# Side-chain edits in a minibinder against a Streptomyces helicase associated domain

The target is a helicase associated domain-containing protein from Streptomyces, and the sequence shown may be one domain of it. The site combines a helix and an exposed strand near the N-terminus with a central loop and an arginine- and lysine-rich surface in the C-terminal half.

Target sequence: MDWQRHYRVLADLVDADGHLPDVAPGVLMDGDDIGKWLQQQKQSDTWTRLLPEQQERLSTLGMQPARPAPAPAVKGGRKTSTAFKRGVQALAQYIDREGHHRVPRGHSEEIAVEGEAAPVAVRLGVFMSNTKARRDKLTHDQRTALTALGIDWA

Starting minibinder, 90 residues: GEVYEFEGFRVEVNEVEPLYEDEEDGYVSIFIEVPPERRDELRRLFRLLVRDKTIETLDLKGNELDVFLSKKDGERMLRTIERLIRRVRQ

Structure prediction before any mutation:
């Protein structure tokens, strides 16, 4: 998708409010993180490489290039939750049974968990949807676990 | 999850488990769905919610909108969404 499409989505938000809202990373339209795109446009290297017309159009919306920020902390070292591990287990079981990973949002999958006397119910449809929305926050290990099951959320 | 209907918008609240062991609070997903012909109303709701800084992820796909945020803000956000739905309905 190109610069023009992202610009139009952003400009539509301005027209609704009369001013550009503070669109943060995590605001998505049809899978595209518009807030992340805007943040990228503000970065010094990106901003200086825009055409003068592109700079003028963003400036007309009220956007100004950001100052260089300190590098964010590396996302390594955080431990995967038990809930995420159970989500992956449930997904693996679903795929093995169904032959695909298209999980209905309302689907709940029961799994056997070591140390639990009764099956554990996992709301797999919600897990899939919300994990995809938060995919930029996944650790390397979490991404690897999903990729091993054939999940590739670019 | 708890399911509500506000002015024909289907609203489902689900608790969402954390990604990491060290996350202190849980999350909620407030999933909002409309018939396809009412997508413009949902888009207007989306525009109003973009400003709310407590929302971690706001994901609009066609006739579906998912509002993901900390569990501690969930009840307030649900009441906000109900009020905003009445405002965008025309």
């Amino acid at each position: 998708m190109d610069w023009q499409r992202h610009y139009r989505v952003l400009a539509d938000l301005v027209d609704a409010d009369g001013h550009l809202p503070d669109v943060a990373p995590g605001v998505l339209m049809d899978g595209d993180d518009i807030g992340k795109w805007l943040q990228q446009q503000k970065q010094s290297d990106t901003w200086t490489r825009l055409l003068p017309e592109q700079q003028e159009r963003l400036s007309t919306l009220g956007m100004q290039p950001a100052r260089p920020a300190p590098a964010p902390a590396v996302k390594g070292g955080r431990k995967t939750s038990t809930a995420f591990k159970r989500g992956v287990q449930a997904l693996a079981q679903y795929i093995d049974r169904e032959g695909h990973h298209r999980v209905p949002r309302g689907h709940s999958e029961e799994i056997a968990v070591e140390g639990e006397a009764a099956p554990v119910a996992v709301r797999l449809g919600v897990f899939m949807s919300n994990t995809k929305a938060r995919r930029d926050k996944l650790t390397h290990d979490q991404r690897t676990a999903l990729t091993a099951l054939g999940i590739d959320w670019a | 999850g708890e399911v509500y209907e506000f002015e024909g918008f289907r609203v489902e609240v689900n608790e969402v488990e954390p990604l990491y062991e060290d996350e202190e609070d849980g999350y909620v997903s407030i999933f909002i769905e409309v018939p396809p012909e009412r997508r413009d109303e949902l888009r207007r709701l989306f525009r109003l919610l973009v400003r709310d800084k407590t929302i971690e992820t706001l994901d609009l796909k066609g006739n579906e909108l998912d509002v993901f945020l900390s569990k501690k803000d969930g009840e307030r956000m649900l009441r906000t969404i109900e009020r905003l739905i009445r405002r965008v309905r025309q």

All structures and changes in binding described here are computed predictions rather than measurements.

Initially, binder strand 4 pairs with the target backbone at Gly26, Leu28 and Asp30, while binder helix 1 lies against target Asp12 and Leu13. A binder loop follows target Lys79 and Ser81, and the binder's sheet faces the target helix bearing Asn130 and Arg134. Each mutant is made from the running best, which begins as the starting design. Edited residues always belong to the binder.

## 1. Gly74 to Ser

Computed against the running best, Gly74 to Ser is about flat for binding. The position lies in helix 2, where neither residue makes a lasting contact with the target. The edit is not kept.

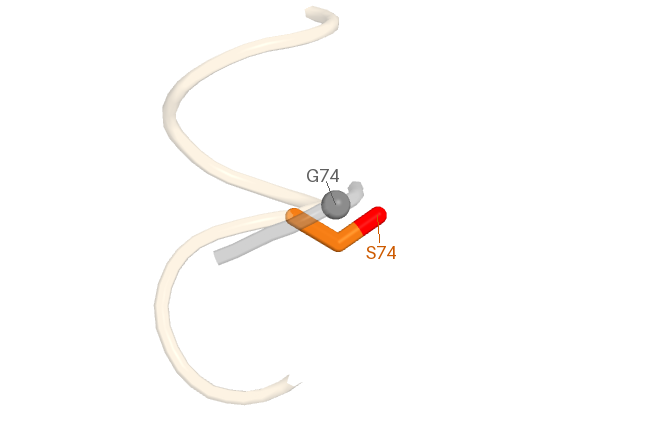
Gly74 to Ser, with the old side chain gray and the new one orange; target residues, blue in close-ups, are too distant to appear here. These views use one predicted model apiece and draw its polar contacts as dashes; the discussion ignores those that don't recur across predictions.

## 2. Glu21 to Tyr, Phe31 to Asp and Thr57 to His

After these three edits, the predicted affinity for the target is much lower. Beforehand, loop residue Glu21 pairs with the backbone of target Lys79, Phe31 in strand 3 rests on target Arg105, and Thr57 in strand 4 touches target Ala133. The mutant cannot be placed reliably on the target, so its contacts are unknown and no single edit can be blamed.

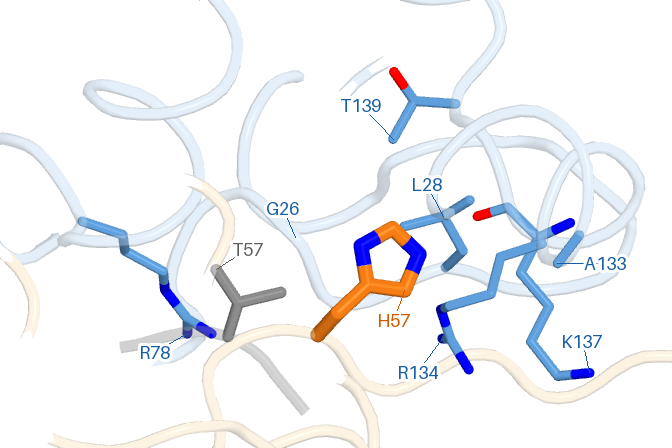
Thr57 to His, with target residues including Gly26, Leu28, Ala133 and Arg134.

## 3. Ser29 to Phe

With Ser29 to Phe, the modelled affinity of the binder for the target rises. The serine, in strand 3, hydrogen-bonds to target Arg105, whereas phenylalanine lies against Ser129, Asn130 and Ala133 of the target helix. The small alanine probably leaves room for a ring, and covering this surface appears to be worth more than the polar contact. Binder Glu23 and Tyr27 also gain contacts with target Arg134. Phe29 is carried forward.

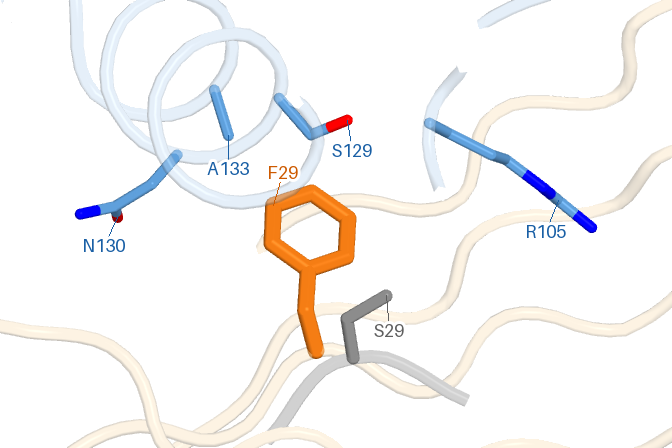
Ser29 to Phe, with target Arg105, Ser129, Asn130 and Ala133.

## 4. Phe31 to Tyr

Computed against the running best, Phe31 to Tyr is negative for binding. This strand 3 phenylalanine now touches target Arg105, Val126 and Ser129, but tyrosine retains only Arg105. Binder Phe29 also loses target Ala133, suggesting that the added hydroxyl disturbs the seating of both rings.

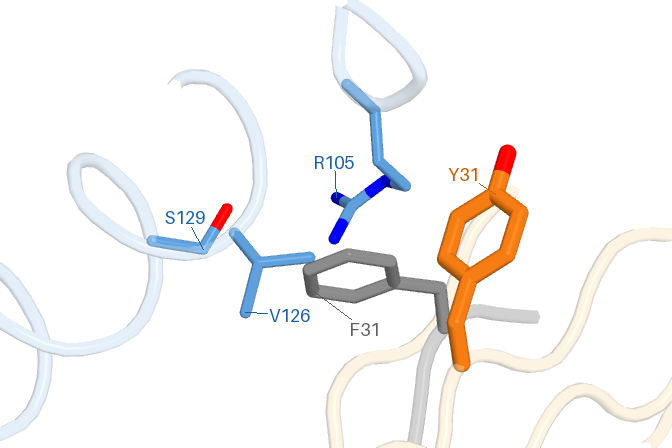
Phe31 to Tyr, with target Arg105, Val126 and Ser129.

## 5. Tyr27 to Thr, Val50 to Ile and Leu58 to Lys

After these edits, the expected affinity is lower. Tyr27 in strand 3 lies against target Arg134, which the shorter threonine only grazes. In helix 1, Ile50 adds target Leu13 and Pro21 to valine's contacts with Val23 and Val27. Lys58 preserves the backbone pairing of strand 4 and touches target Val27. Losing the ring, along with the backbone hydrogen bonds of binder Glu17, may outweigh the added packing, although the edits are not tested separately.

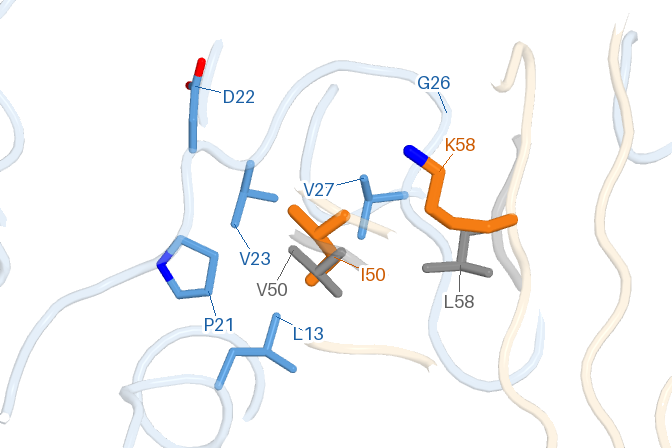
Val50 to Ile and Leu58 to Lys, with target residues including Leu13, Pro21, Val23 and Val27.

## 6. Gly1 to Trp

With Gly1 to Trp, the binder's predicted affinity falls sharply. The N-terminal glycine scarcely reaches target Arg123, while tryptophan presses against target Arg105, Arg123 and Val126. However, binder Glu12 loses its salt bridge to Arg123, and binder Glu17 its backbone hydrogen bonds to target Asn130 and Arg134. The bulky ring seems to displace more useful interactions than it supplies.

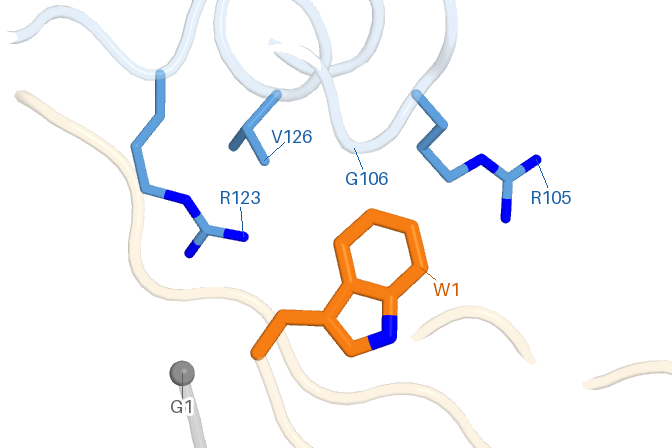
Gly1 to Trp, with target Arg105, Gly106, Arg123 and Val126.

## 7. Leu19 to Glu, Glu21 to Gln and Val50 to Ala

Computed against the running best, this combination is strongly negative for binding. Loop residue Leu19 originally nestles among target Phe84, Arg134 and Leu138, Glu21 lies along target Lys79, and Val50 in helix 1 meets target Val23 and Val27. No dependable arrangement emerges for the mutant. Placing a charge in the leucine's largely nonpolar niche is a plausible cause, but the other edits may contribute.

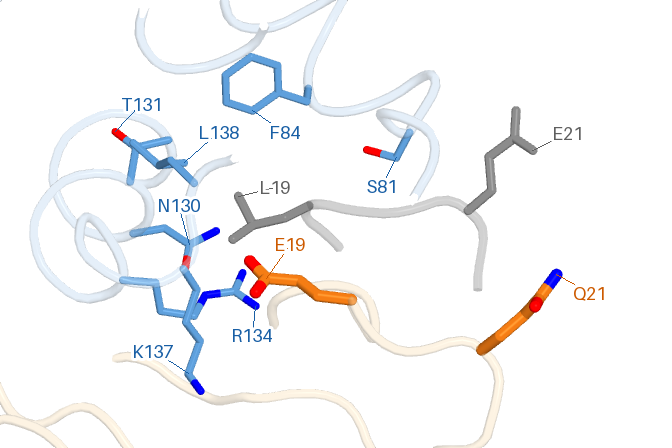
Leu19 to Glu and Glu21 to Gln, laid onto the earlier design's pose, with target residues including Ser81, Phe84, Arg134 and Leu138.

## 8. Phe68 to His

After Phe68 to His, the modelled affinity is much lower. The strand 5 phenylalanine covers target Ala133 and Arg134, whereas histidine holds no stable contact. Binder Glu12 and Glu17 lose polar interactions too. The smaller, more polar ring probably cannot provide the packing that steadies the binder on this helix.

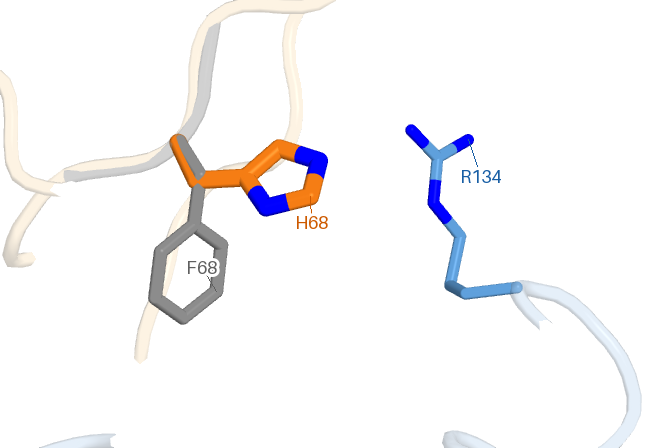
Phe68 to His, with the old binder laid onto the new pose and target Arg134 drawn.

## 9. Asp59 to Tyr, Gly62 to Arg and Asp66 to Asn

With these edits, the binder's expected affinity falls steeply. In the running best, Asp59 in strand 4 touches target Leu28 and hydrogen-bonds to the backbone of target Gly31. Loop residue Gly62 brushes target Asp30, and Asp66 in strand 5 forms a salt bridge with target Arg105. The mutant's position on the target is uncertain. Removing acids and adding arginine may suit this largely basic site poorly, but there are no reliable contacts to confirm it.

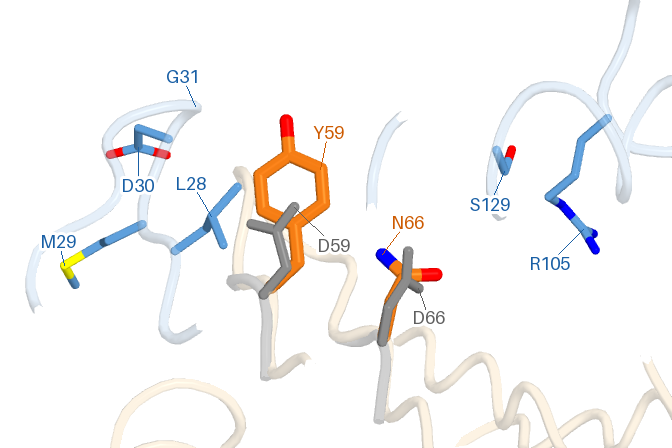
Asp59 to Tyr and Asp66 to Asn, with target residues including Leu28, Asp30, Gly31 and Arg105.

## 10. Glu64 to Arg

Computed against the running best, Glu64 to Arg is negative for binding. The strand 5 glutamate forms a salt bridge with target Arg105. Arginine still touches that residue but brings like charges together, and the resulting repulsion is the likely cost.

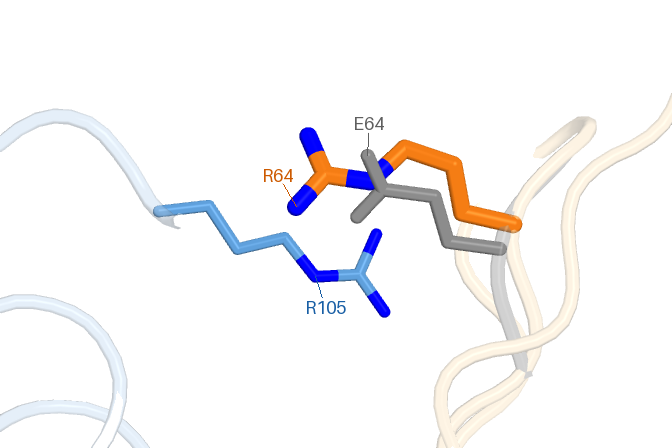
Glu64 to Arg, with target Arg105.

## 11. Phe68 to Glu

After Phe68 to Glu, the predicted affinity is far lower. Glutamate forms no salt bridge with target Arg134, and it trades the ring's packing on target Ala133 and Arg134 for a contact with target Thr80. Binder Glu17 and Leu19 also lose backbone hydrogen bonds. Together with the histidine mutant, this suggests that the position needs nonpolar bulk despite the positive charge nearby.

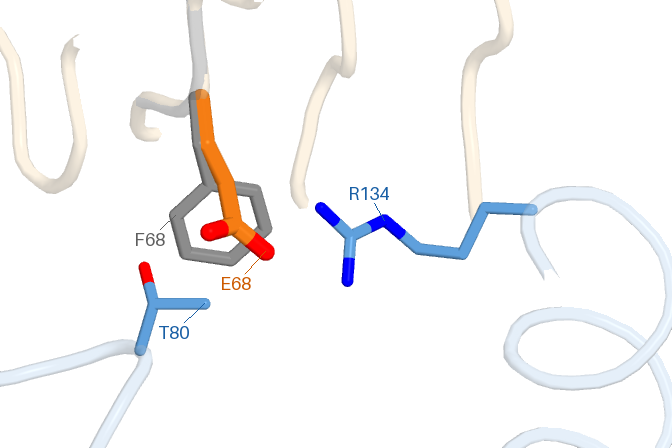
Phe68 to Glu, with the old binder laid onto the new pose and target Thr80 and Arg134 drawn.

## 12. Asp59 to Glu

With Asp59 to Glu, the binder's computed affinity rises greatly. Glutamate retains the strand 4 contacts with target Leu28 and Gly31 and adds a salt bridge to target Lys132. Since the charge is unchanged, the gain probably comes from the reach of the extra methylene group. Glu59 joins Phe29 in the running best.

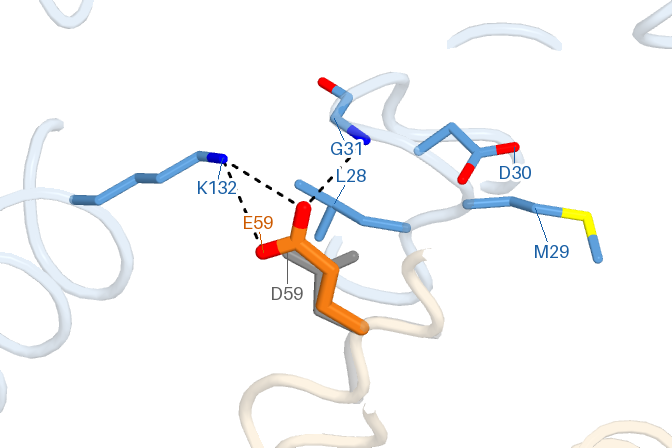
Asp59 to Glu, with target Leu28, Met29, Asp30, Gly31 and Lys132.

## 13. Asn14 to Asp, Val16 to Ala and Leu58 to Met

Computed against the running best, these edits are positive for binding. In strand 2, Asp14 turns a hydrogen bond with target Arg123 into a salt bridge and still touches target Val126. Ala16 keeps the loop's contact with target Asn130, and Met58 keeps the backbone pairing with target Gly26 and Leu28. The new charge pair is a plausible contributor, though no mutant isolates it. All three edits are carried forward.

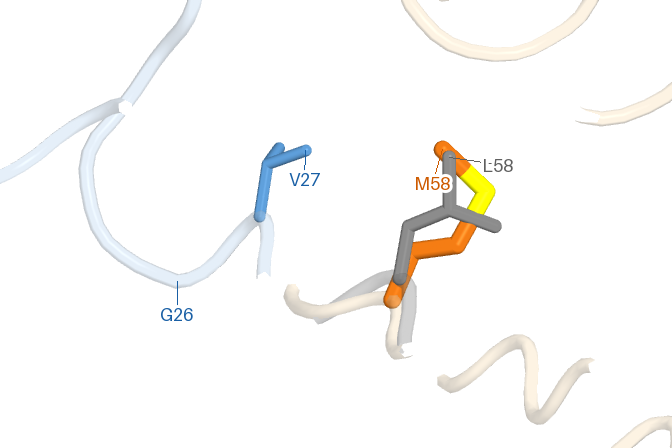
Leu58 to Met, with target Gly26 and Val27.

## 14. Ala16 to Tyr, Glu17 to Gln and Asp66 to Lys

After these edits, the modelled affinity is much lower. In the loop, position 16 shifts from target Asn130 to Arg134, while position 17 loses its packing on target Ala83 and its backbone hydrogen bond to Asn130. In strand 5, Lys66 gives up the salt bridge to target Arg105 and finds no partner. The bridge from binder Glu59 to target Lys132 also disappears. Both loop crowding and charge reversal may be involved.

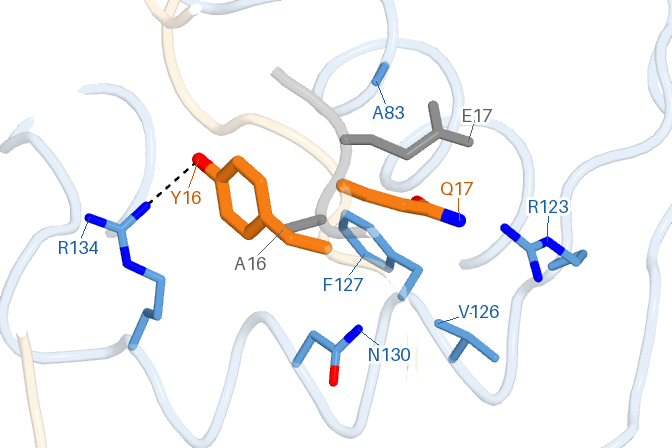
Glu17 to Gln and Ala16 to Tyr, with target residues including Ala83, Phe127, Asn130 and Arg134.

## 15. Glu17 to Arg, Phe46 to Leu and Glu59 to Gln

With these edits, the binder's predicted affinity stays about where it was. Arg17 preserves the loop's contacts with target Ala83 and Asn130. In helix 1, Leu46 loses the ring's contacts with target Leu13 and Val27, while Gln59 touches target Lys132 without a salt bridge. New bridges from binder Glu12 and Glu33 to target Arg105 may compensate, but the contacts do not fully explain the even result. The edits are not kept.

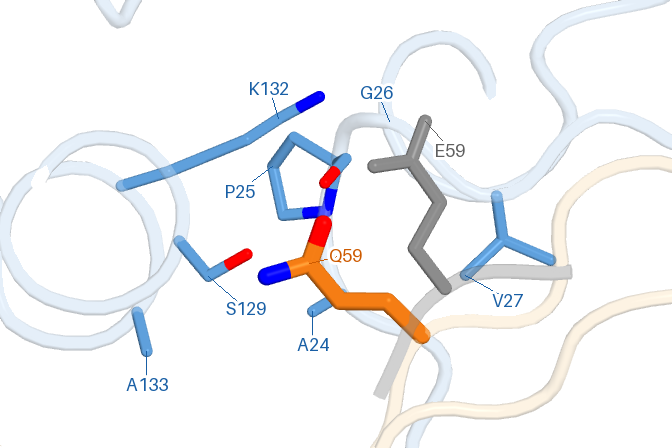
Glu59 to Gln, with target residues including Val27, Ser129, Lys132 and Ala133.

## 16. Glu17 to Phe, Met58 to Glu and Glu64 to Ser

Computed against the running best, this set is strongly negative for binding. Phe17 keeps the old loop contacts and adds target Val122, Arg123, Val126 and Phe127. However, Glu58 loses the backbone hydrogen bond to target Gly26, and Ser64 loses the salt bridge to target Arg105. Frayed strand pairing and the missing charge pair may outweigh the new packing, or the ring may itself be disruptive.

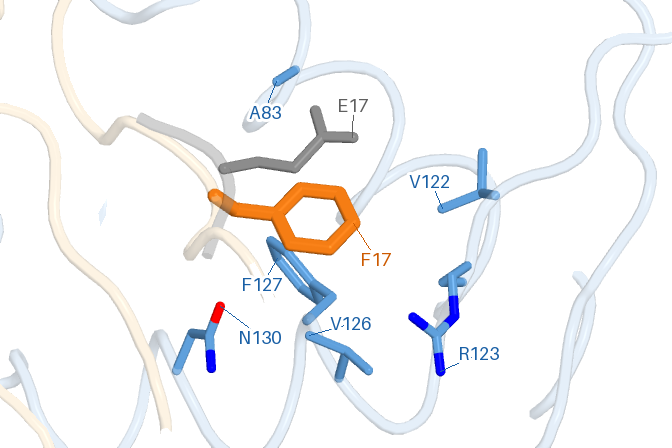
Glu17 to Phe, with target Ala83, Val122, Arg123, Val126, Phe127 and Asn130.

## 17. Leu19 to Val

After Leu19 to Val, the expected affinity is lower. Valine still meets target Phe84, Arg134 and Leu138 and pairs with the backbone of target Ser81, but a further hydrogen bond to that serine is lost. Binder Ala16 and Tyr20 also lose their packing on target Asn130 and Thr139, respectively. The shorter, beta-branched side chain probably seats the loop less well.

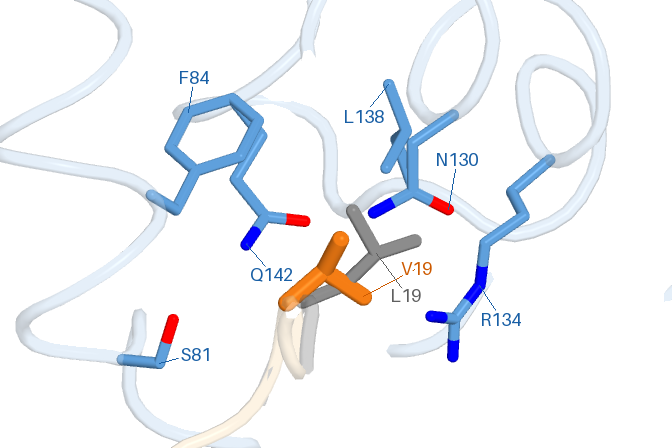
Leu19 to Val, with target residues including Ser81, Phe84, Arg134 and Leu138.

## The resulting design and the target's preferences

The best design overall is mutant 13, which carries Asn14 to Asp, Val16 to Ala, Ser29 to Phe, Leu58 to Met and Asp59 to Glu. Its predicted binding is far better than that of the start, and its interface is modelled with confidence.

Final sequence: GEVYEFEGFRVEVDEAEPLYEDEEDGYVFIFIEVPPERRDELRRLFRLLVRDKTIETMELKGNELDVFLSKKDGERMLRTIERLIRRVRQ

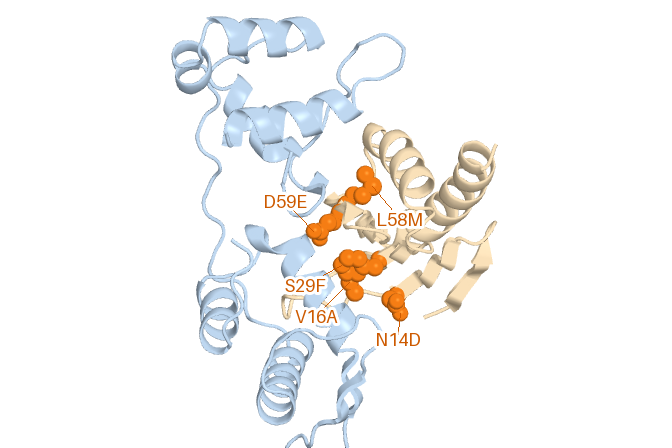
The whole final complex, with the target pale blue, the binder pale orange and side chains that differ from the start as orange spheres.

The predictions favor a binder anchored by backbone pairing, with positions 58 and 60 along target Gly26 to Asp30 and positions 19 and 21 along target Ser81 and Lys79. They favor leucine at binder position 19, beside target Phe84 and Leu138, and phenylalanines at 29, 31 and 68, over the target helix from Val126 to Arg134.

Around this core, the favored design matches the target's charges. Binder acids at 12 and 14 meet target Arg123, those at 64 and 66 meet target Arg105, and helix 1 arginines meet target Asp12 and Asp15. Binder position 59 appears to need the length to reach target Lys132: glutamate is favored over aspartate, and glutamine is tolerated in one combination.

The predictions disfavor a positive charge at binder position 64, more polar replacements for Phe31 or Phe68, a shorter side chain at 19 and a bulky ring at the N-terminus. They favor added packing where it leaves the backbone hydrogen bonds and salt bridges in place.